Client: What are we starting from, and how does it sit on the target?

Consultant: The target is a lysozyme inhibitor LprI family protein from Pleomorphomonadaceae, possibly just one domain of it, and the binder is a nanobody.

Target: MTVCRRVVFSVLALTMATLSPAAGRAADPSFDCDRPKGEIETLICGDDELAALDVELAKAFAGALARSAANNVQDLRSSQDDWVKARNACRQADDKRGCAIDAYRKRLGEI

Starting nanobody: QVQLQESGGGLVQPGGSLRLSCAASGTGSLSNVVGWYRQAPGKERELVASILRSGITNYAESVEGRFTISRDNVKNTLYLQMNSLKPEDTAMYYCRDIYYGSWGQGTQVTVSS

Here is the predicted structure of the unmutated complex.
């Protein structure tokens, strides 16, 4: 019993984690993590690799929009909305994290 | 849809600074993706910087380290702080709601050599 509490205190020596920059982690995701919309957004908010992939994708998508002619942005928005739905369907997967990582990496190759 | 009005352009000496503002009004607010473009005489309009509602930014290589894009989501205003200005920065600067594709009318920036 007390040995487990000492292990918790050793984890509480995460005072080294309090040395993190005042801005927190460098790559917050592109959506509001105070109000995640479902299980997959919650997963992304708690995972540094997924959050970094989300930032990378958000930058790539903004770049695609920025390069588009004024009348073509609607198709890009619609395809992105469809992709978000497909990513969120990863809640059905046995390995939700792996599913989400794969979804981000595949999408980055497409846009 | 949102109506965009730029301000803050003018004449400045090389090495000087300007801050551009873009106010959003009408029936909507600034979208998720907004940014600044510029067009010099005889050149194509180019992206200068973009910013997401979350604060994620992107900059053209030619301005990185000198320009800072920001947004105030309460005031519905987009900003471009332009430091260390060069004659090559002379252009008409346009605010764009990138997510919807709408443009402001532009504000002239002239850096005298």
């Amino acid at each position: 019993m007390t040995v487990c509490r000492r292990v918790v205190f050793s984890v509480l020596a995460l005072t080294m984690a309090t040395l993190s920059p005042a801005a927190g982690r460098a790559a917050d995701p592109s959506f509001d993590c105070d109000r995640p919309k479902g299980e997959i957004e919650t997963l992304i908010c708690g995972d540094d690799e997924l959050a970094a992939l989300d930032v990378e994708l958000a930058k790539a998508f903004a770049g695609a929009l920025a390069r588009s002619a004024a009348n073509n942005v609607q198709d890009l928005r619609s395809s992105q909305d469809d992709w978000v739905k497909a990513r969120n369907a990863c809640r059905q997967a046995d390995d939700k994290r792996g599913c989400a990582i794969d979804a981000y990496r595949k999408r980055l190759g497409e846009i | 849809q949102v109506q965009l009005q730029e301000s803050g352009g003018g004449l400045v000496q090389p090495g000087g600074s300007l801050r551009l503002s873009c106010a959003a009004s009408g029936t909507g607010s600034l979208s998720n993706v907004v940014g600044w473009y510029r067009q010099a005489p005889g050149k194509e309009r180019e992206l200068v910087a973009s910013i997401l509602r979350s604060g994620i930014t992107n900059y053209a290589e030619s301005v990185e380290g000198r320009f800072t894009i920001s947004r105030d989501n309460v005031k519905n205003t987009l900003y471009l702080q332009m430091n260390s200005l060069k004659p090559e920065d002379t252009a008409m600067y346009y605010c764009r709601d990138i997510y919807y594709g709408s443009w402001g009318q532009g504000t002239q920036v002239t850096v005298s050599s």

Every structure and every effect of a replacement here is inferred from computer predictions, not measured. Numbering runs sequentially along each chain, not by an antibody scheme.

The nanobody lies along an alanine-rich target helix. Its CDR1 residue V33 meets target A62, while framework Y37 and L47 rest against A66, with Y37 hydrogen-bonding to that residue's backbone. CDR2 covers target S30, V55, A58 and K59, and CDR3 reaches L65, A66, S68 and R77. This design is the first template, meaning the best so far, against which each variant is compared.

Client: In CDR3, the binder's I98 lies against target L65 and A66. What does I98Y do?

Consultant: The predicted effect is negative, and the variant cannot be placed reliably on the target. Isoleucine offers a compact, nonpolar match for leucine and alanine, where a long ring with a hydroxyl probably fits poorly.

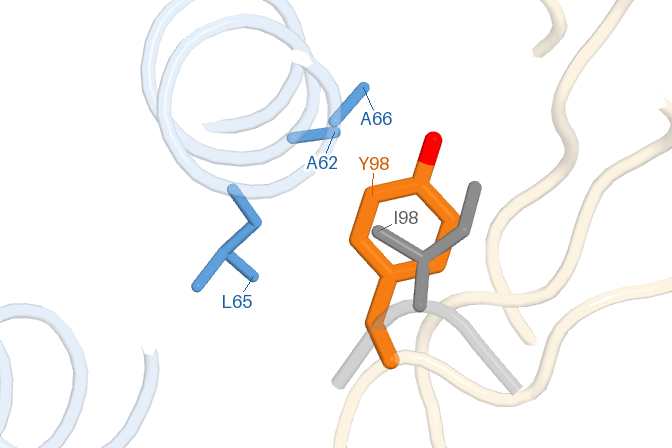
I98Y overlaid on the earlier pose near target A62, L65 and A66, with the old side chain gray, the new one orange and target residues blue. Throughout, dashed lines are the polar contacts of just the one model drawn; a bond that most other predictions lack is treated as absent in the text.

Client: G101, also in CDR3, only grazes target A70 and V73. How about G101R?

Consultant: That gives a predicted loss, again with an uncertain placement. Arginine may crowd the neighboring target surface, or the loop may need glycine's flexibility.

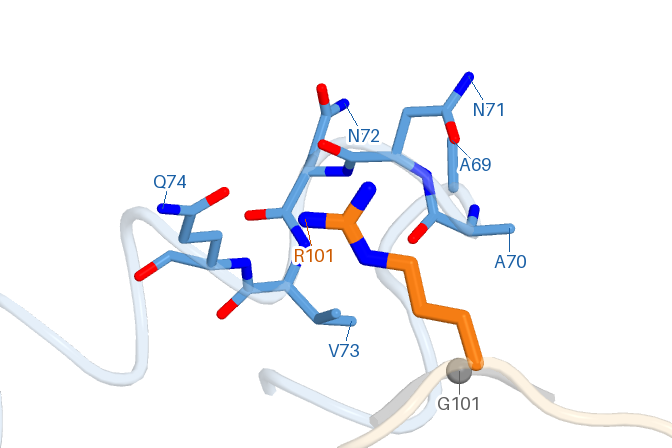
G101R overlaid on the earlier pose beside target A70 and V73.

Client: Y99 in CDR3 leans on target R77 and hydrogen-bonds to it through its own backbone. What about Y99E?

Consultant: The prediction is essentially unchanged, so the template stays. E99 only brushes L65, V73 and R77, with no salt bridge despite the opposite charges. Binder L52 also lets go of A58, R96 of S68, and Y100 of R77. The contacts don't explain why this costs so little.

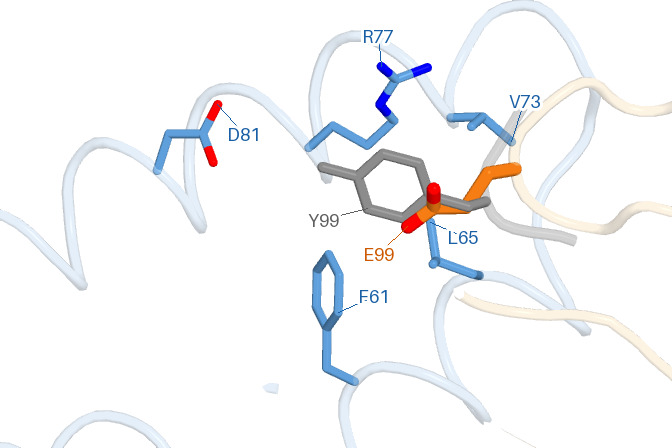
Y99E with target L65, V73 and R77.

Client: Over in CDR2, S54 touches target S30. What happens with S54Y?

Consultant: It brings a predicted gain and becomes the template. Y54 keeps S30 and adds F31 and D32. The broad ring likely covers a stretch of target loop that serine is too short to reach.

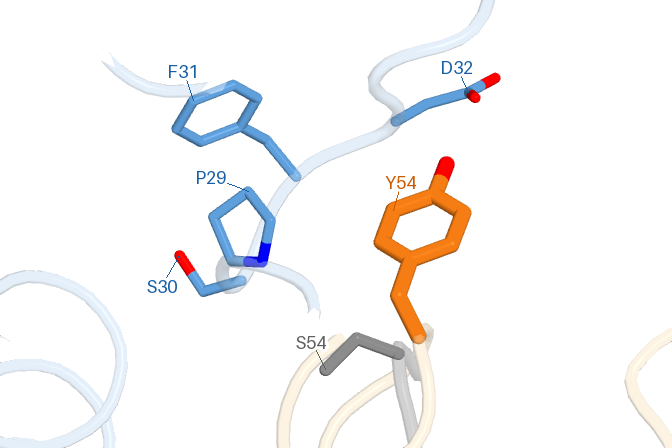
S54Y beside the target loop from P29 to D32.

Client: What if Y99, with its contact and backbone bond to target R77, is replaced as Y99L?

Consultant: The predicted effect is strongly negative, and no dependable arrangement of the complex emerges. Nonpolar character alone seems insufficient here, though it is unclear why leucine fares badly when glutamate was tolerated in the earlier template.

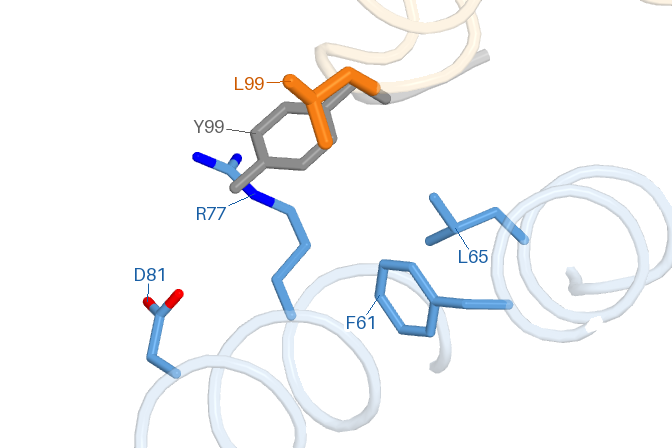
Y99L near target F61, L65 and R77.

Client: I56 in CDR2 touches target S30, V55 and K59. How does I56V fare?

Consultant: A large predicted loss follows, with the binder's position left in doubt. Valine is just one carbon smaller, which suggests that isoleucine's full length is needed to bridge the target's loop and helix.

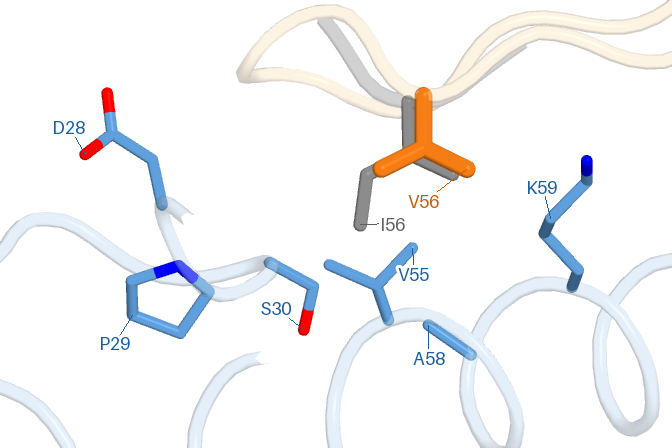
I56V among target S30, V55 and K59.

Client: N58 in CDR2 makes only glancing contact with target K59. And N58F?

Consultant: Here the predicted effect is negative. F58 finds no lasting partner on the target, so the replacement probably exposes a greasy ring for nothing in return.

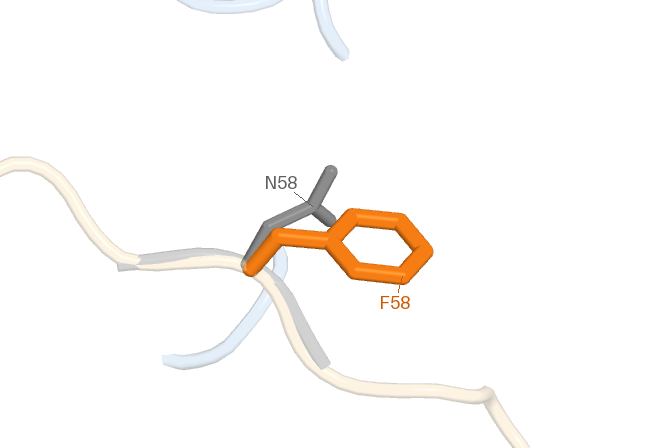
N58F with the old binder overlaid on the new pose and no target residue close enough to draw.

Client: The template still has Y99 against target R77. What does Y99W give?

Consultant: A large predicted gain, making this the new template. W99 retains the contact and backbone bond with R77 and also reaches F61 and L65. Its double ring plausibly spans that nonpolar patch and the arginine together. Elsewhere, binder Y54 slips off S30.

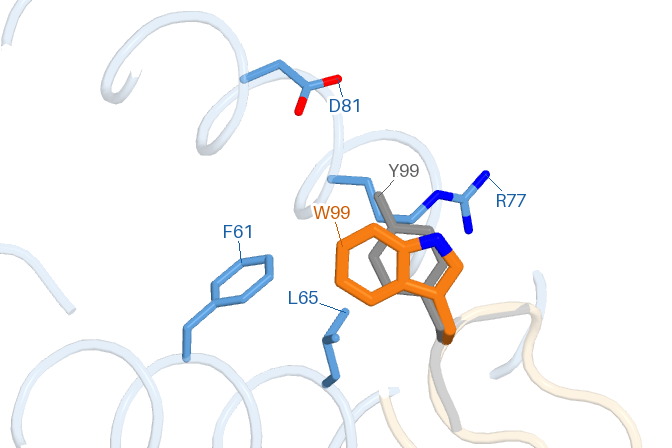
Y99W with target F61, L65 and R77.

Client: R96 in CDR3 hydrogen-bonds to the backbone of target A66 and S68. What is the result of R96Q?

Consultant: The prediction shows a large loss and no trustworthy pose. Arginine can donate hydrogen bonds to several backbone carbonyls where the target helix ends. Glutamine, shorter and uncharged, probably cannot do the same.

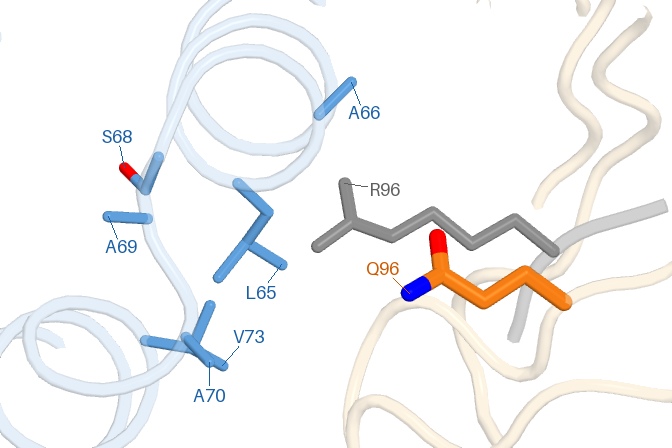
R96Q near target A66 and S68.

Client: Y54 now rests on target F31 and D32. What about Y54Q?

Consultant: Its predicted effect is strongly negative. Q54 touches only S30, as the original serine did. Both results point to the value of a ring that extends across F31 and D32.

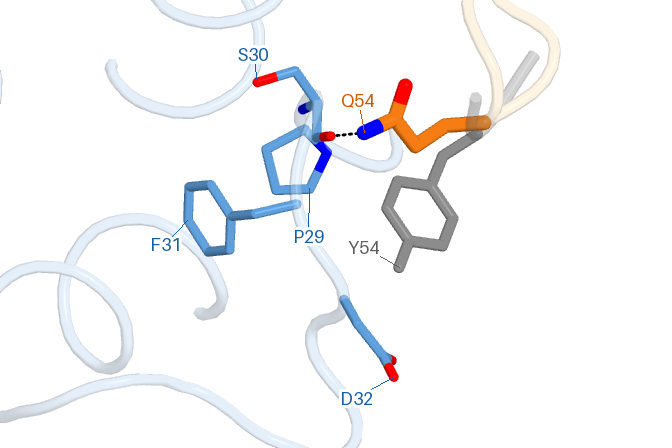
Y54Q beside target S30, F31 and D32.

Client: S50 in CDR2 has no consistent contact with the target. How does S50F turn out?

Consultant: The predicted effect is positive, and the template takes on this replacement. F50 settles against K59, A62 and G63. Alanine and glycine leave a shallow, open patch on the helix, which a flat ring seems well suited to cover. Binder Y37 gives up its close fit against A66 but keeps the hydrogen bond.

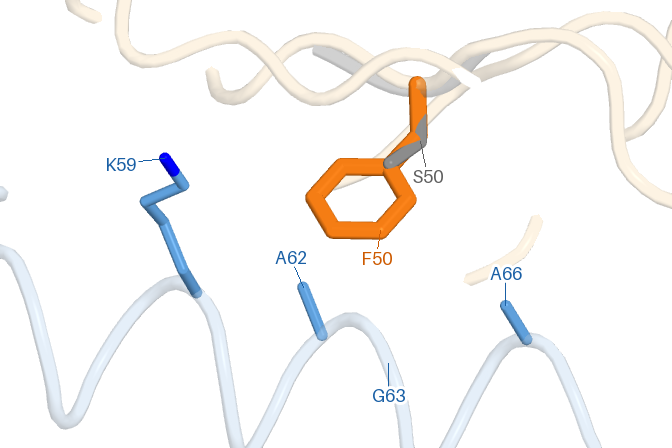
S50F facing target K59, A62 and G63.

Client: Returning to R96 and its bonds to the backbone of target A66 and S68, what does R96Y do?

Consultant: It causes a large predicted loss. Y96 makes no stable contact, the binder shifts, and its L47 and Y100 come away from A66 and R77, respectively. Together with the glutamine result, this suggests that arginine's bonds anchor the whole arrangement.

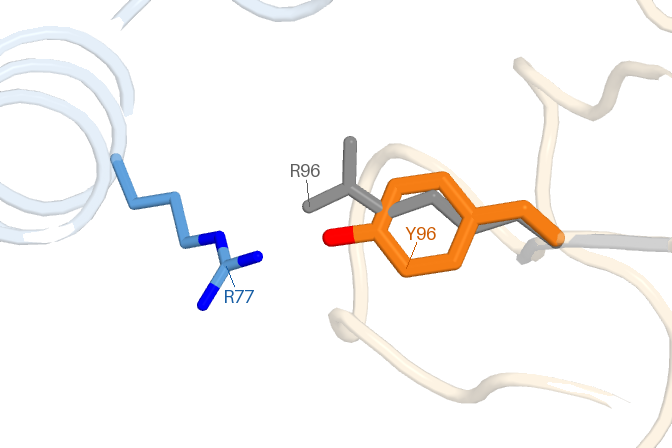
R96Y with the old binder overlaid on the new pose and target R77 drawn.

Client: L52 in CDR2 sits against target A58. What comes of L52K?

Consultant: The predicted effect is sharply negative. K52 still touches A58, so the contacts alone don't account for it. One possibility is that lysine brings a charge into a sheltered, nonpolar spot with nothing to balance it.

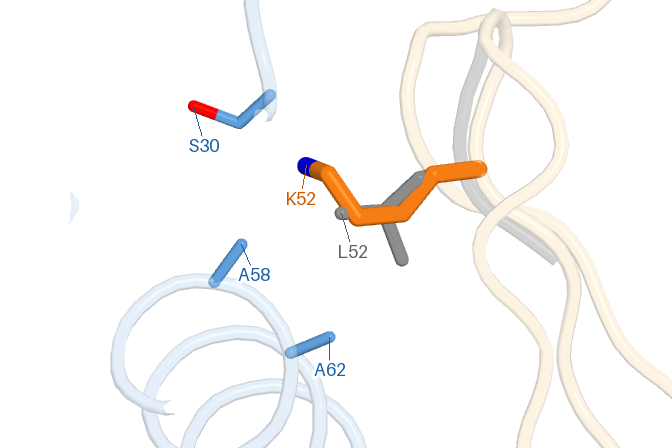
L52K near target S30, A58 and A62.

Client: F50 covers target K59, A62 and G63. How about F50I?

Consultant: That produces a large predicted loss. I50 holds on to A62 alone. Isoleucine is nonpolar too, so the ring's breadth and reach are probably what count.

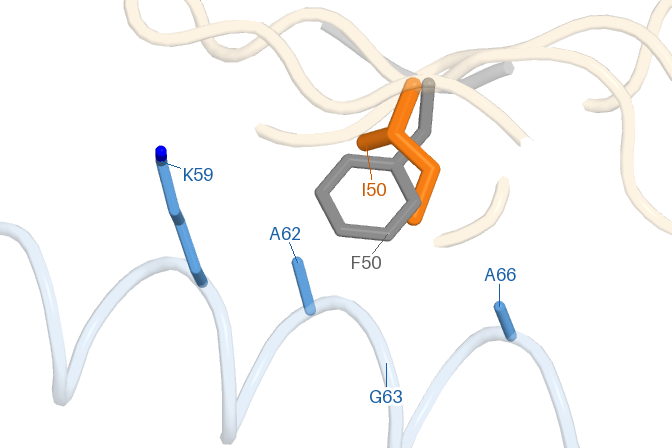
F50I facing target K59, A62 and G63.

Client: The binder's N58 still just skims target K59. What happens with N58G?

Consultant: The outcome is a predicted loss. G58 has no persistent contact, and far away in CDR3, W99 parts from F61 and Y100 from R77. Since both a larger and a smaller residue do worse, asparagine may help shape the binder, although its slight target contact explains little.

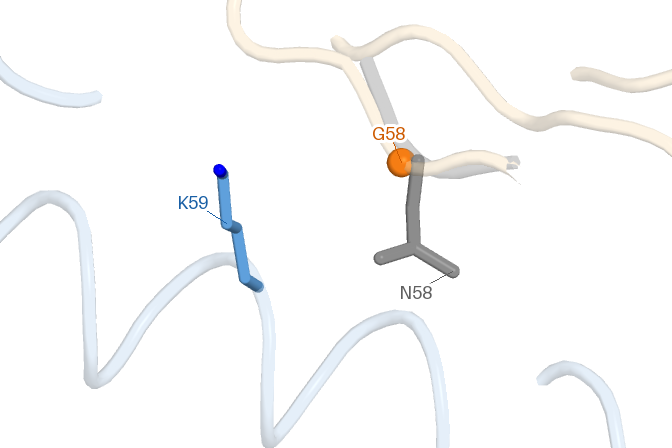
N58G beside target K59.

Client: W99 touches target F61, L65 and R77, with a backbone bond to R77. What does W99T do?

Consultant: It makes no appreciable predicted difference, and the template keeps tryptophan. T99 preserves both interactions with R77 but leaves F61 and L65. So tryptophan's extra coverage appears dispensable in this template, which now includes F50. Neither size nor contacts give one rule for everything tried at position 99.

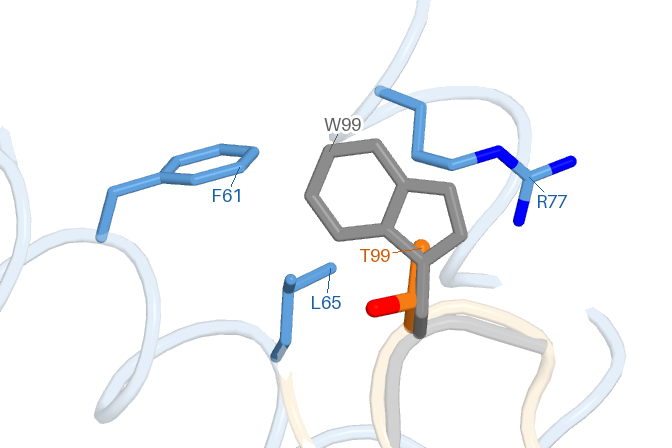
W99T with target F61, L65 and R77.

Client: Which design comes out best overall?

Consultant: The one carrying S50F, S54Y and Y99W. It shows a large predicted gain over the start, and its interface is modelled with confidence, with Y54 again touching target S30 as well as F31 and D32. Whether it really binds is unknown.

Final nanobody: QVQLQESGGGLVQPGGSLRLSCAASGTGSLSNVVGWYRQAPGKERELVAFILRYGITNYAESVEGRFTISRDNVKNTLYLQMNSLKPEDTAMYYCRDIWYGSWGQGTQVTVSS

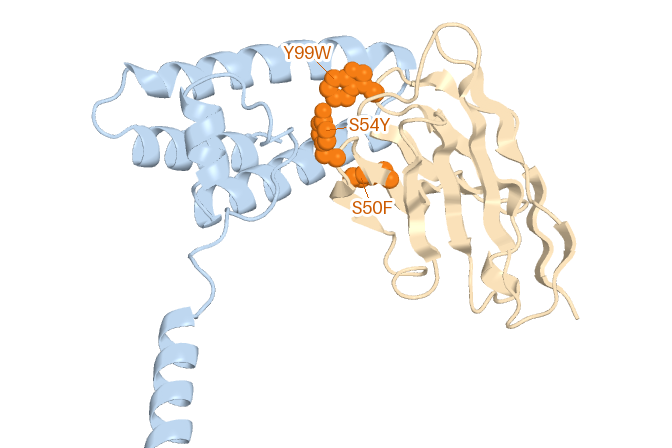
The whole final complex, with the target pale blue, the binder pale orange and the side chains that differ from the start as orange spheres.

Client: So what does this target want from a binder?

Consultant: The predictions favor close, mostly nonpolar coverage of its helix, secured by hydrogen bonds to its backbone. They favor arginine at binder position 96 for the backbone of A66 and S68, isoleucine at 98 against L65 and A66, leucine at 52 against A58, and isoleucine at 56 between S30, V55 and K59. Aromatic rings do well in CDR2, with phenylalanine at 50 over K59, A62 and G63, and tyrosine at 54 along S30 to D32. Binder V33, Y37, L47 and Y100 also make contact, but no variant tests them.

At position 99, facing target R77, tryptophan is favored over tyrosine and threonine does about as well as tryptophan, while leucine is best avoided. The predictions also weigh against trimming the side chains at 50, 54 or 56, putting lysine at 52, adding bulk at 98 or 101, and exchanging R96. Even N58 and G101, which hardly meet the target, fare better left as they are.